# Substitutions in a minibinder against bacterial Ala-tRNA(Pro) deacylase

The target was bacterial Ala-tRNA(Pro) deacylase, an editing enzyme that removes alanine mistakenly attached to proline tRNA. The site comprised a short stretch of strand and several loops and helical turns, carrying both hydrophobic and charged side chains.

Target sequence: MSEVQPKTQDELFQFLDSLGIEHTTKRHAPVFTVAESVALRDEIPGGHTKNLFVKDKKDNYFLLTVEENATVDLKTVHTIIGGASKVSFGRPEKLMEYLGVVPGAVTAFGVINDTQKQVKIIVDEALMKEATVNCHPLANDATTSIASKDLLRFIEATGHEPLVLKVAS

Starting 80-residue minibinder: GIIEKILSILEEIKEAAKKHKIEEIKALLEELLEIFVKEGPYKKYIEDVEILMEIEFDPHQFETQLKSLIDDFEEIKEKQ

This is the structural model for those sequences.
Amino acid sequence: MSEVQPKTQDELFQFLDSLGIEHTTKRHAPVFTVAESVALRDEIPGGHTKNLFVKDKKDNYFLLTVEENATVDLKTVHTIIGGASKVSFGRPEKLMEYLGVVPGAVTAFGVINDTQKQVKIIVDEALMKEATVNCHPLANDATTSIASKDLLRFIEATGHEPLVLKVAS
Amino acid sequence: GIIEKILSILEEIKEAAKKHKIEEIKALLEELLEIFVKEGPYKKYIEDVEILMEIEFDPHQFETQLKSLIDDFEEIKEKQ
């Protein structure tokens, strides 16, 4: 089915509503630099996320959702997340195929599109210490805030098992 | 040497990314790719450059990949 369309923002919000997950969204210009991201985040309280879409040499795909300011060591993270080898970034074609987003809009919410469970999602444990987390709603010109515990509820509702691990420092 | 040239280009890419200078980033990545194609020991980094070209609009993934590449060449330089 080469013409399957990724979920829209409205479909994502309807899904969150169906789970009873309260959410708020702030619209903004697309963010293209780290400095722009920092400036925007100063206006939005809570834990700001960044997302690394990676794969190992056996084509096992992972989404690492971590705090925006955290450091992920690409040379060693596979030993924590159970990769078969050192990871590299997944290509945009696979990002769209599995998560329905483009580079710049990578988000934990993208697993709503991963109906075949091709991507293993890892949430860094530091994010669960935040009351609220901030994620792109499938596009890079908005930020959606939900309770951190509700991020895990969302992931489970998509059929994924979220792994909460220390993957960033 | 060639290592210092590679690191200089990587630093220019880092500075261009801070200002979202997309055409400058593209030109510098092409220059880096040409070096890696011609220099046998560094051909293994061709994919890293191709990845940077594909994720240039994702600032966090771009920064993470670029830092990993810079760290590799800094380590190579320190061992000379």
């Amino acid at each position: 089915m080469s013409e399957v369309q990724p979920k829209t923002q409205d479909e994502l919000f309807q899904f969150l509503d169906s789970l009873g997950i309260e959410h708020t969204t702030k619209r903004h210009a697309p963010v293209f630099t780290v400095a722009e991201s920092v400036a925007l985040r100063d206006e939005i309280p809570g834990g700001h996320t960044k997302n690394l879409f990676v794969k190992d040499k056996k084509d096992n795909y992972f989404l690492l959702t971590v705090e925006e300011n955290a450091t992920v060591d690409l040379k060693t993270v596979h030993t924590i997340i159970g990769g078969a080898s050192k990871v590299s970034f997944g290509r945009p074609e696979k990002l769209m195929e599995y998560l329905g987003v483009v580079p710049g809009a990578v988000t934990a919410f993208g697993v709503i599109n991963d109906t075949q469970k091709q991507v293993k999602i890892i949430v860094d444990e530091a994010l669960m210490k935040e009351a609220t987390v901030n994620c792109h709603p499938l596009a890079n010109d908005a930020t959606t805030s939900i309770a951190s515990k509700d991020l895990l509820r969302f992931i489970e509702a998509t059929g994924h098992e979220p792994l909460v691990l220390k993957v960033a420092s | 040497g060639i290592i210092e040239k590679i690191l200089s280009i990587l630093e220019e890419i880092k500075e261009a990314a801070k200002k979202h200078k997309i055409e400058e980033i593209k030109a510098l990545l092409e220059e880096l790719l040409e070096i890696f194609v011609k220099e046998g020991p560094y051909k293994k980094y061709i994919e890293d450059v191709e990845i940077l070209m594909e994720i240039e609009f994702d600032p966090h993934q771009f920064e993470t990949q670029l830092k990993s590449l810079i760290d590799d060449f800094e380590e190579i330089k320190e061992k000379q």

All structures and effects on binding were computed, and none was tested experimentally. Each mutant was made from, and compared with, the best design up to that point, termed the incumbent.

## F57P

Binder Phe57, in the loop between helices 3 and 4, rested against target Phe32. Modeling suggested that, upon F57P, the binder gained affinity for the target. Pro57 lay against target Pro103 instead, and binder His20 picked up a contact with target Thr33. A smaller side chain may have let the loop settle more comfortably beside Pro103. The mutant became the incumbent.

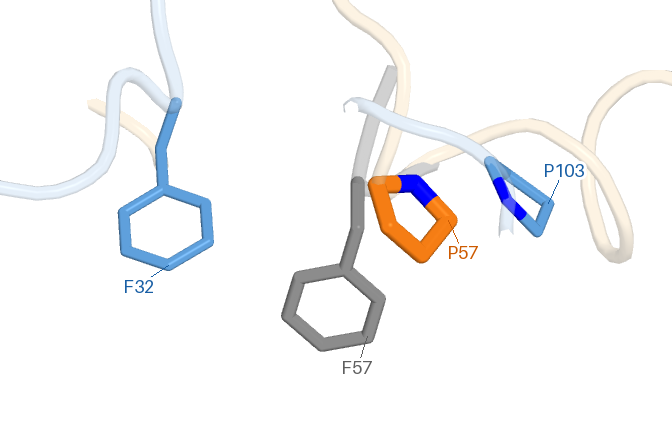
F57P with target Phe32 and Pro103, showing the old side chain in gray, the new one in orange and target residues in blue. In every panel, a dashed line is a polar contact in that particular model; a bond that most other predictions lack is treated as absent in the text.

## Q65W

Binder Gln65, in helix 4, touched target Phe89. With Q65W present, the binder's hold on the target was predicted to loosen. Trp65 reached target Val54, Leu74, Val87, Ser88 and Phe89. Binder Thr64 also met target Leu52, while binder His20 lost target Thr33. Accommodating the indole may have shifted helix 4 at a cost that the broader contact did not repay. Gln65 was kept.

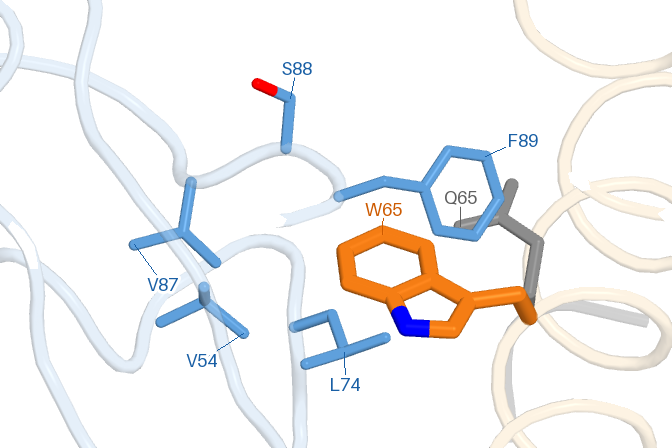
Q65W with target Val54, Leu74, Val87, Ser88 and Phe89.

## E54P

Binder Glu54, in helix 3, formed a salt bridge with target Arg91, touched Pro92 and lay near the like-charged Glu93. Against the target, the E54P form was predicted to perform far worse than the incumbent. Pro54 made no persistent target contact, and binder Ile55 lost target Phe89, although binder Asp58 gained target Val106. The substitution probably both cost a useful charge pair and distorted the helix, since proline lacks a backbone amide hydrogen. It was discarded.

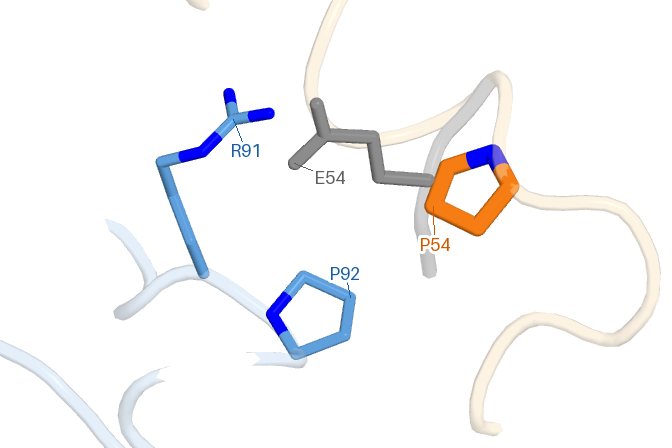
E54P with target Arg91 and Pro92.

## P59E

Binder Pro59, at the start of helix 4, sat against target Phe32 and Thr33. Modeling suggested that, upon P59E, the binder lost much of its affinity. The mutant could not be placed reliably on the target, so its contacts were unknown. Proline plausibly both fixed the start of the helix and offered Phe32 a compact nonpolar ring, which glutamate could not do. Pro59 was retained.

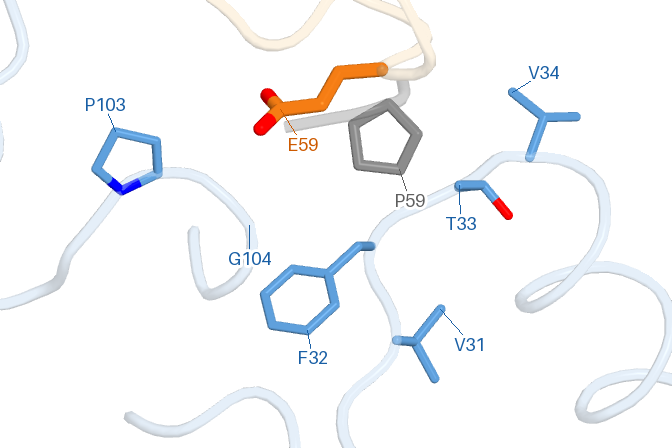
P59E with target Val31 to Val34, Pro103 and Gly104.

## Q65N

This substitution shortened binder Gln65, the helix 4 neighbor of target Phe89, by one methylene group. With Q65N in place, the binder's grip was expected to weaken. Asn65 still touched Phe89, and binder Thr64 again met target Leu52. As with tryptophan, that added contact may have reflected a less favorable seating of the helix. The incumbent was unchanged.

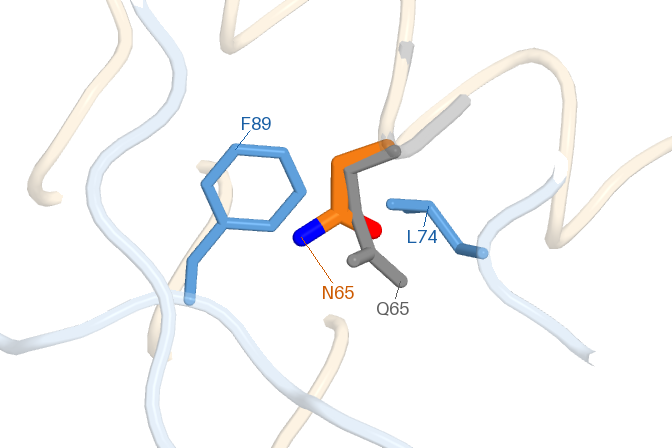
Q65N with target Leu74 and Phe89.

## H20Y

Binder His20, a loop residue, contacted target Phe32 and Thr33. In the models, the H20Y form performed on a par with the incumbent. Tyr20 kept the contact with Phe32 but not with Thr33, suggesting that either aromatic ring served and that the Thr33 contact mattered little. His20 stayed.

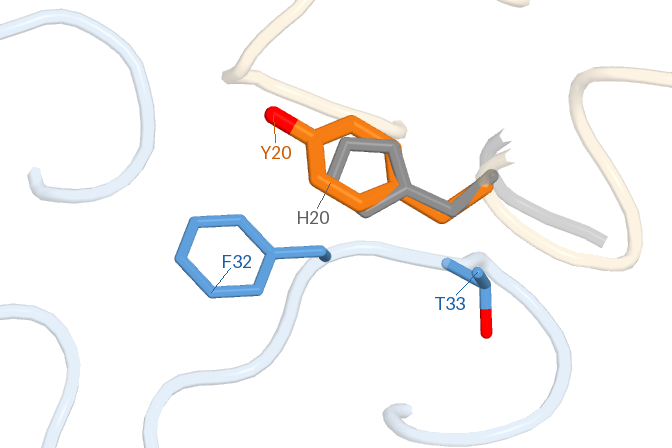
H20Y with target Phe32 and Thr33.

## K5R

Binder Lys5, in helix 1, had no stable contact with the target. Modeling indicated that the binder retained its affinity upon K5R. Arg5 likewise stayed clear of the target, and an exchange that preserved charge away from the interface presumably altered little. It was not carried forward.

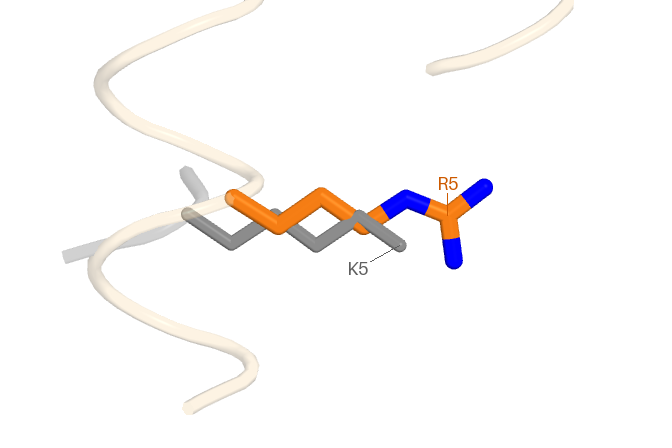
K5R, with no target residue near enough to be drawn.

## P57T

The incumbent's loop residue Pro57 leaned on target Pro103. With P57T present, the binder's hold was predicted to stay about the same. Thr57 formed a hydrogen bond to the backbone of Pro103. The earlier gain therefore seemed to owe less to proline's rigidity than to replacing phenylalanine with a small residue able to engage Pro103. Pro57 remained in the incumbent.

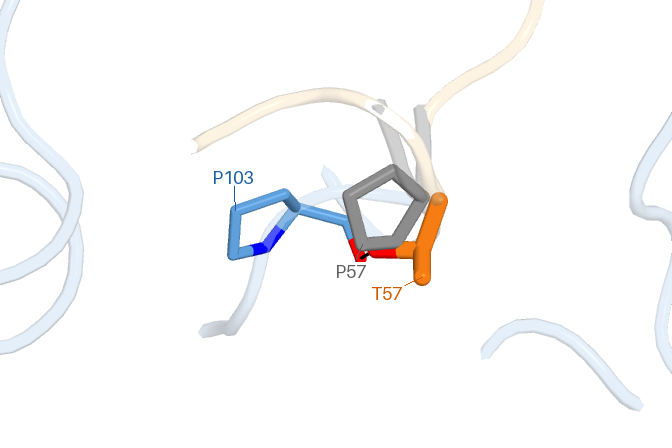
P57T with target Pro103.

## D58W

Binder Asp58, in the loop before helix 4, lay against target Pro103 and Gly104 and hydrogen-bonded to the Gly104 backbone. The D58W form was computed to perform far worse than the incumbent. No dependable binding arrangement emerged. Tryptophan was probably too large for this close approach and could not replace the carboxylate as a hydrogen-bond acceptor. Asp58 was kept.

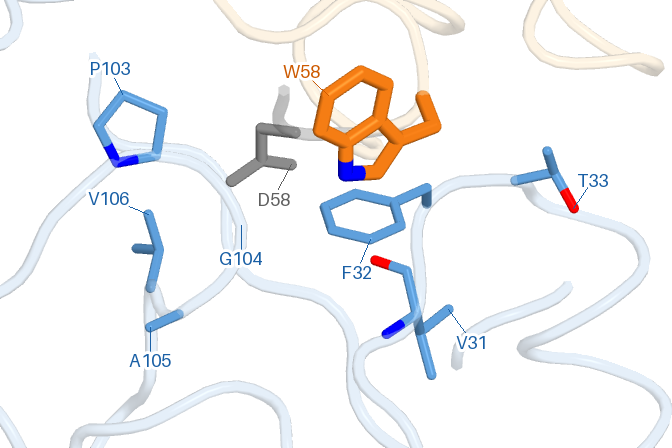
D58W overlaid on the incumbent's pose, with target Val31 to Thr33 and Pro103 to Val106.

## Q61W

Binder Gln61, in helix 4, touched target Leu52 and Phe89 and hydrogen-bonded to the backbone of target Phe53. Modeling suggested that the binder lost affinity upon Q61W. Trp61 contacted target Phe89, Pro92, Leu95, Pro103 and Val106 but lacked the hydrogen bond. Binder Ile55 traded target Phe89 for Pro103, binder Pro59 gained target Val31, and binder Thr64 lost target Leu74. The added hydrophobic surface apparently did not make up for the lost bond to the strand and the rearranged packing. Gln61 was retained.

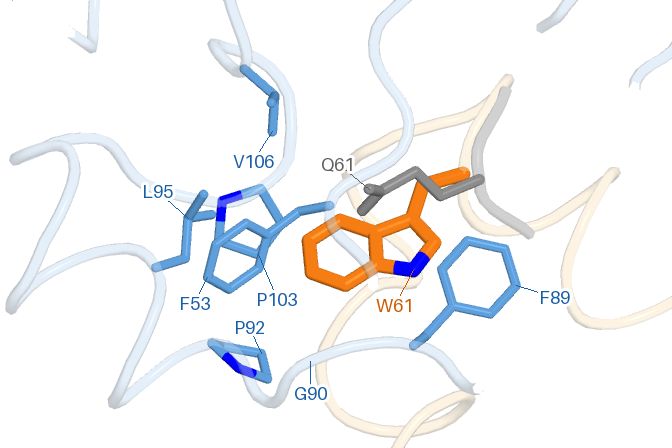
Q61W with target Phe53, Phe89, Gly90, Pro92, Leu95, Pro103 and Val106.

## I51K

Binder Ile51, in helix 3, pressed against target Phe89. With I51K present, the binder's hold was predicted to loosen greatly. Lys51 still touched Phe89 and added a hydrogen bond to its backbone. A flexible, charged chain was likely a poorer cover for the aromatic ring than branched isoleucine, and costly to withdraw from water. The mutant was set aside.

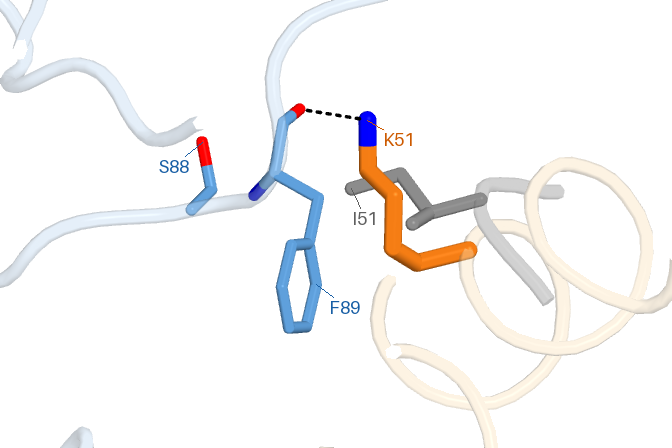
I51K with target Ser88 and Phe89.

## I55V

Binder Ile55, one turn further along helix 3, also contacted target Phe89. Against the target, the modeled I55V form performed worse than the incumbent. Val55 kept the same partner, so the contacts alone did not explain the decline, though the shorter side chain may have filled the space less snugly. Ile55 stayed.

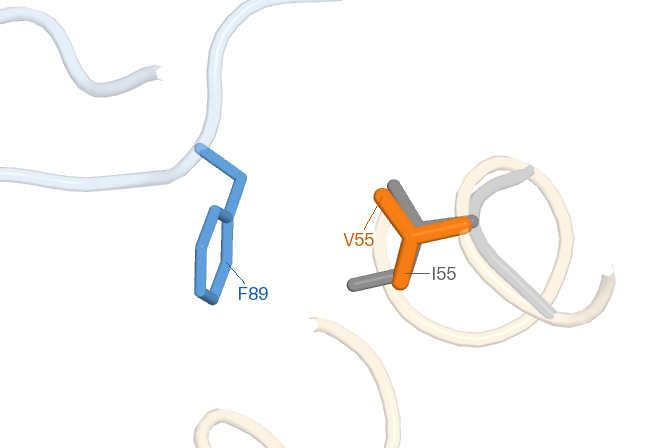
I55V with target Phe89.

## D72N

Binder Asp72, in helix 4, formed a salt bridge with target Lys75. Modeling suggested that, upon D72N, the binder retained its affinity. Asn72 hydrogen-bonded to the same lysine, implying that a neutral polar partner sufficed here. The substitution was not adopted.

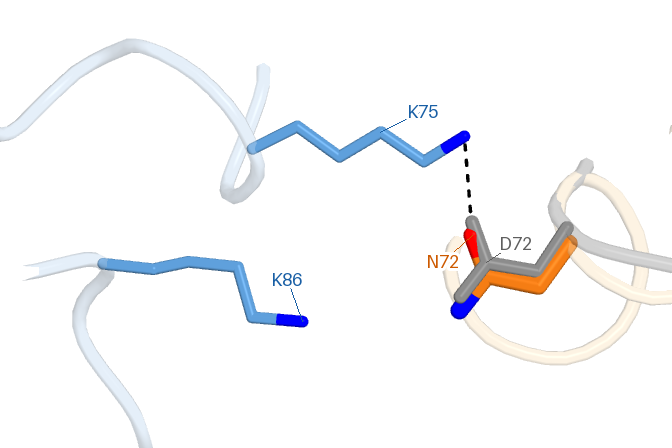
D72N with target Lys75 and Lys86.

## K18D

Binder Lys18, in helix 1, only grazed target Thr33. With K18D in place, the binder's grip was expected to remain much as it was. Asp18 made similarly marginal contact, so the position was probably too peripheral for charge reversal to matter. Lys18 was kept.

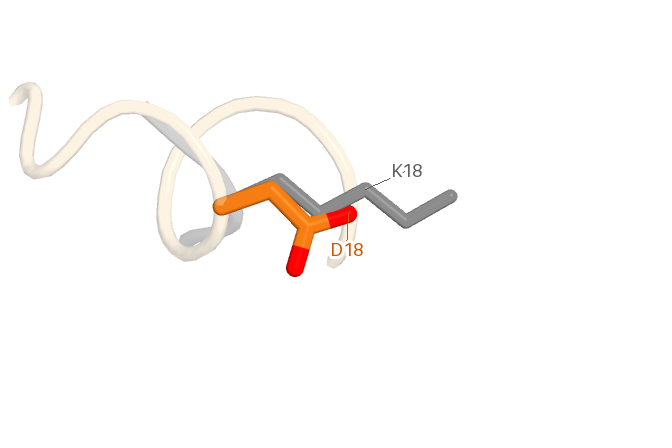
K18D, with no target residue close enough to be shown.

## Q65I

This substitution placed a branched hydrophobic residue where binder Gln65 met target Phe89. The I65-containing form was predicted to perform worse than the incumbent. Ile65 kept the Phe89 contact, but binder Ile55 left that ring for target Pro92 and Pro103, and binder Thr64 met target Leu52. The latter contact accompanied tryptophan, asparagine and isoleucine alike, consistent with glutamine supporting a better seating of helix 4. The incumbent stood.

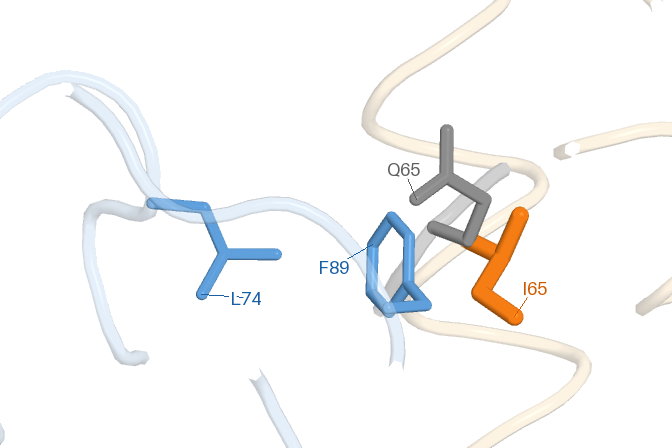
Q65I with target Leu74 and Phe89.

## P59S

Serine replaced binder Pro59, which opened helix 4 beside target Phe32 and Thr33. Modeling pointed to a large loss of affinity upon P59S. As with glutamate, the binder's position on the target was uncertain. Because a small neutral residue also fared poorly, loss of the proline ring was a likelier cause than added charge or bulk. Pro59 was retained.

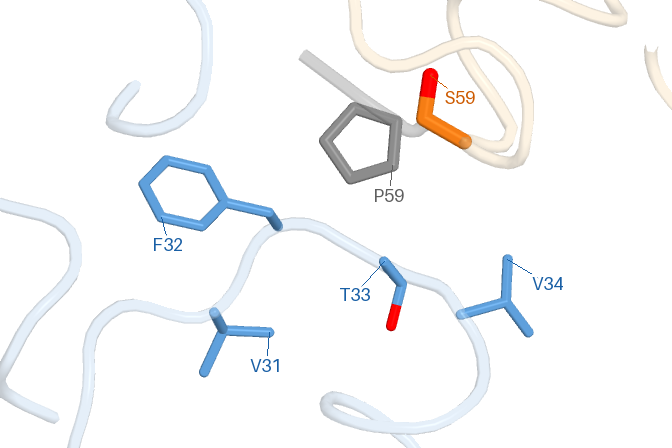
P59S with target Val31, Phe32, Thr33 and Val34.

## L52M

Binder Leu52, in helix 3, made no lasting contact with the target. With L52M present, the binder's hold was predicted to tighten. Met52 made no lasting contact either, and binder His20 lost target Thr33, so the contacts did not account for the gain. Methionine may have adjusted the binder's own packing next to Ile51 and Ile55, but this was conjecture. The mutant became the incumbent.

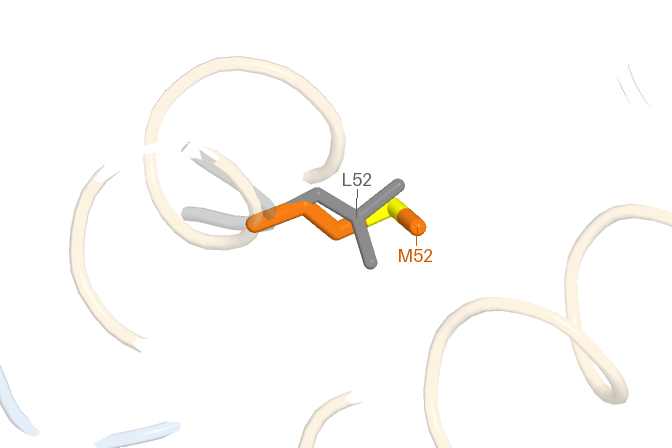
L52M, with no target residue near enough to be drawn.

## F57P+L52M

The best design overall carried F57P+L52M. It was predicted to bind far better than the starting design, and its interface was modeled with confidence.

Final sequence: GIIEKILSILEEIKEAAKKHKIEEIKALLEELLEIFVKEGPYKKYIEDVEIMMEIEPDPHQFETQLKSLIDDFEEIKEKQ

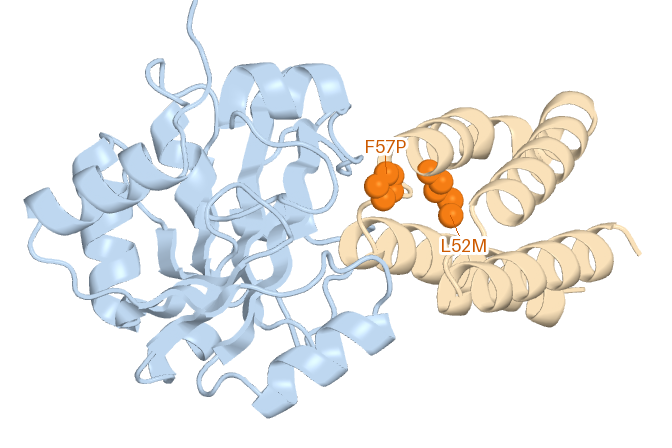
The whole F57P+L52M complex, with the target in pale blue, the binder in pale orange and the side chains that differ from the start as orange spheres.

The predictions favored a binder that covered target Phe89 with hydrophobic side chains and made well-fitted hydrogen bonds to the target backbone. On binder helix 3, this meant isoleucines at positions 51 and 55 against Phe89, Glu54 paired with target Arg91, and methionine in preference to leucine at position 52. Through the loop and into helix 4, it meant a small residue at position 57 (proline or threonine) beside target Pro103, Asp58 bonded to target Gly104, Pro59 against target Phe32 and Thr33, Gln61 bonded to target Phe53, and Gln65 beside Phe89.

Other contacts in the final model were not probed by substitution. Binder His60 hydrogen-bonded to target Ser37 and Glu68, binder Glu63 touched target Val34, binder Thr64 met target Leu74 and Phe89, and binder Glu75 paired with target Lys75. Binder positions 5, 18, 20 and 72 each tolerated the one alternative tried.

The predictions weighed most heavily against replacing binder Pro59, or introducing a bulky residue at position 58, a charged one at 51 or proline at 54. They also disfavored shortening Ile55 and exchanging Gln61 or Gln65, even for a tryptophan that touched more of the target.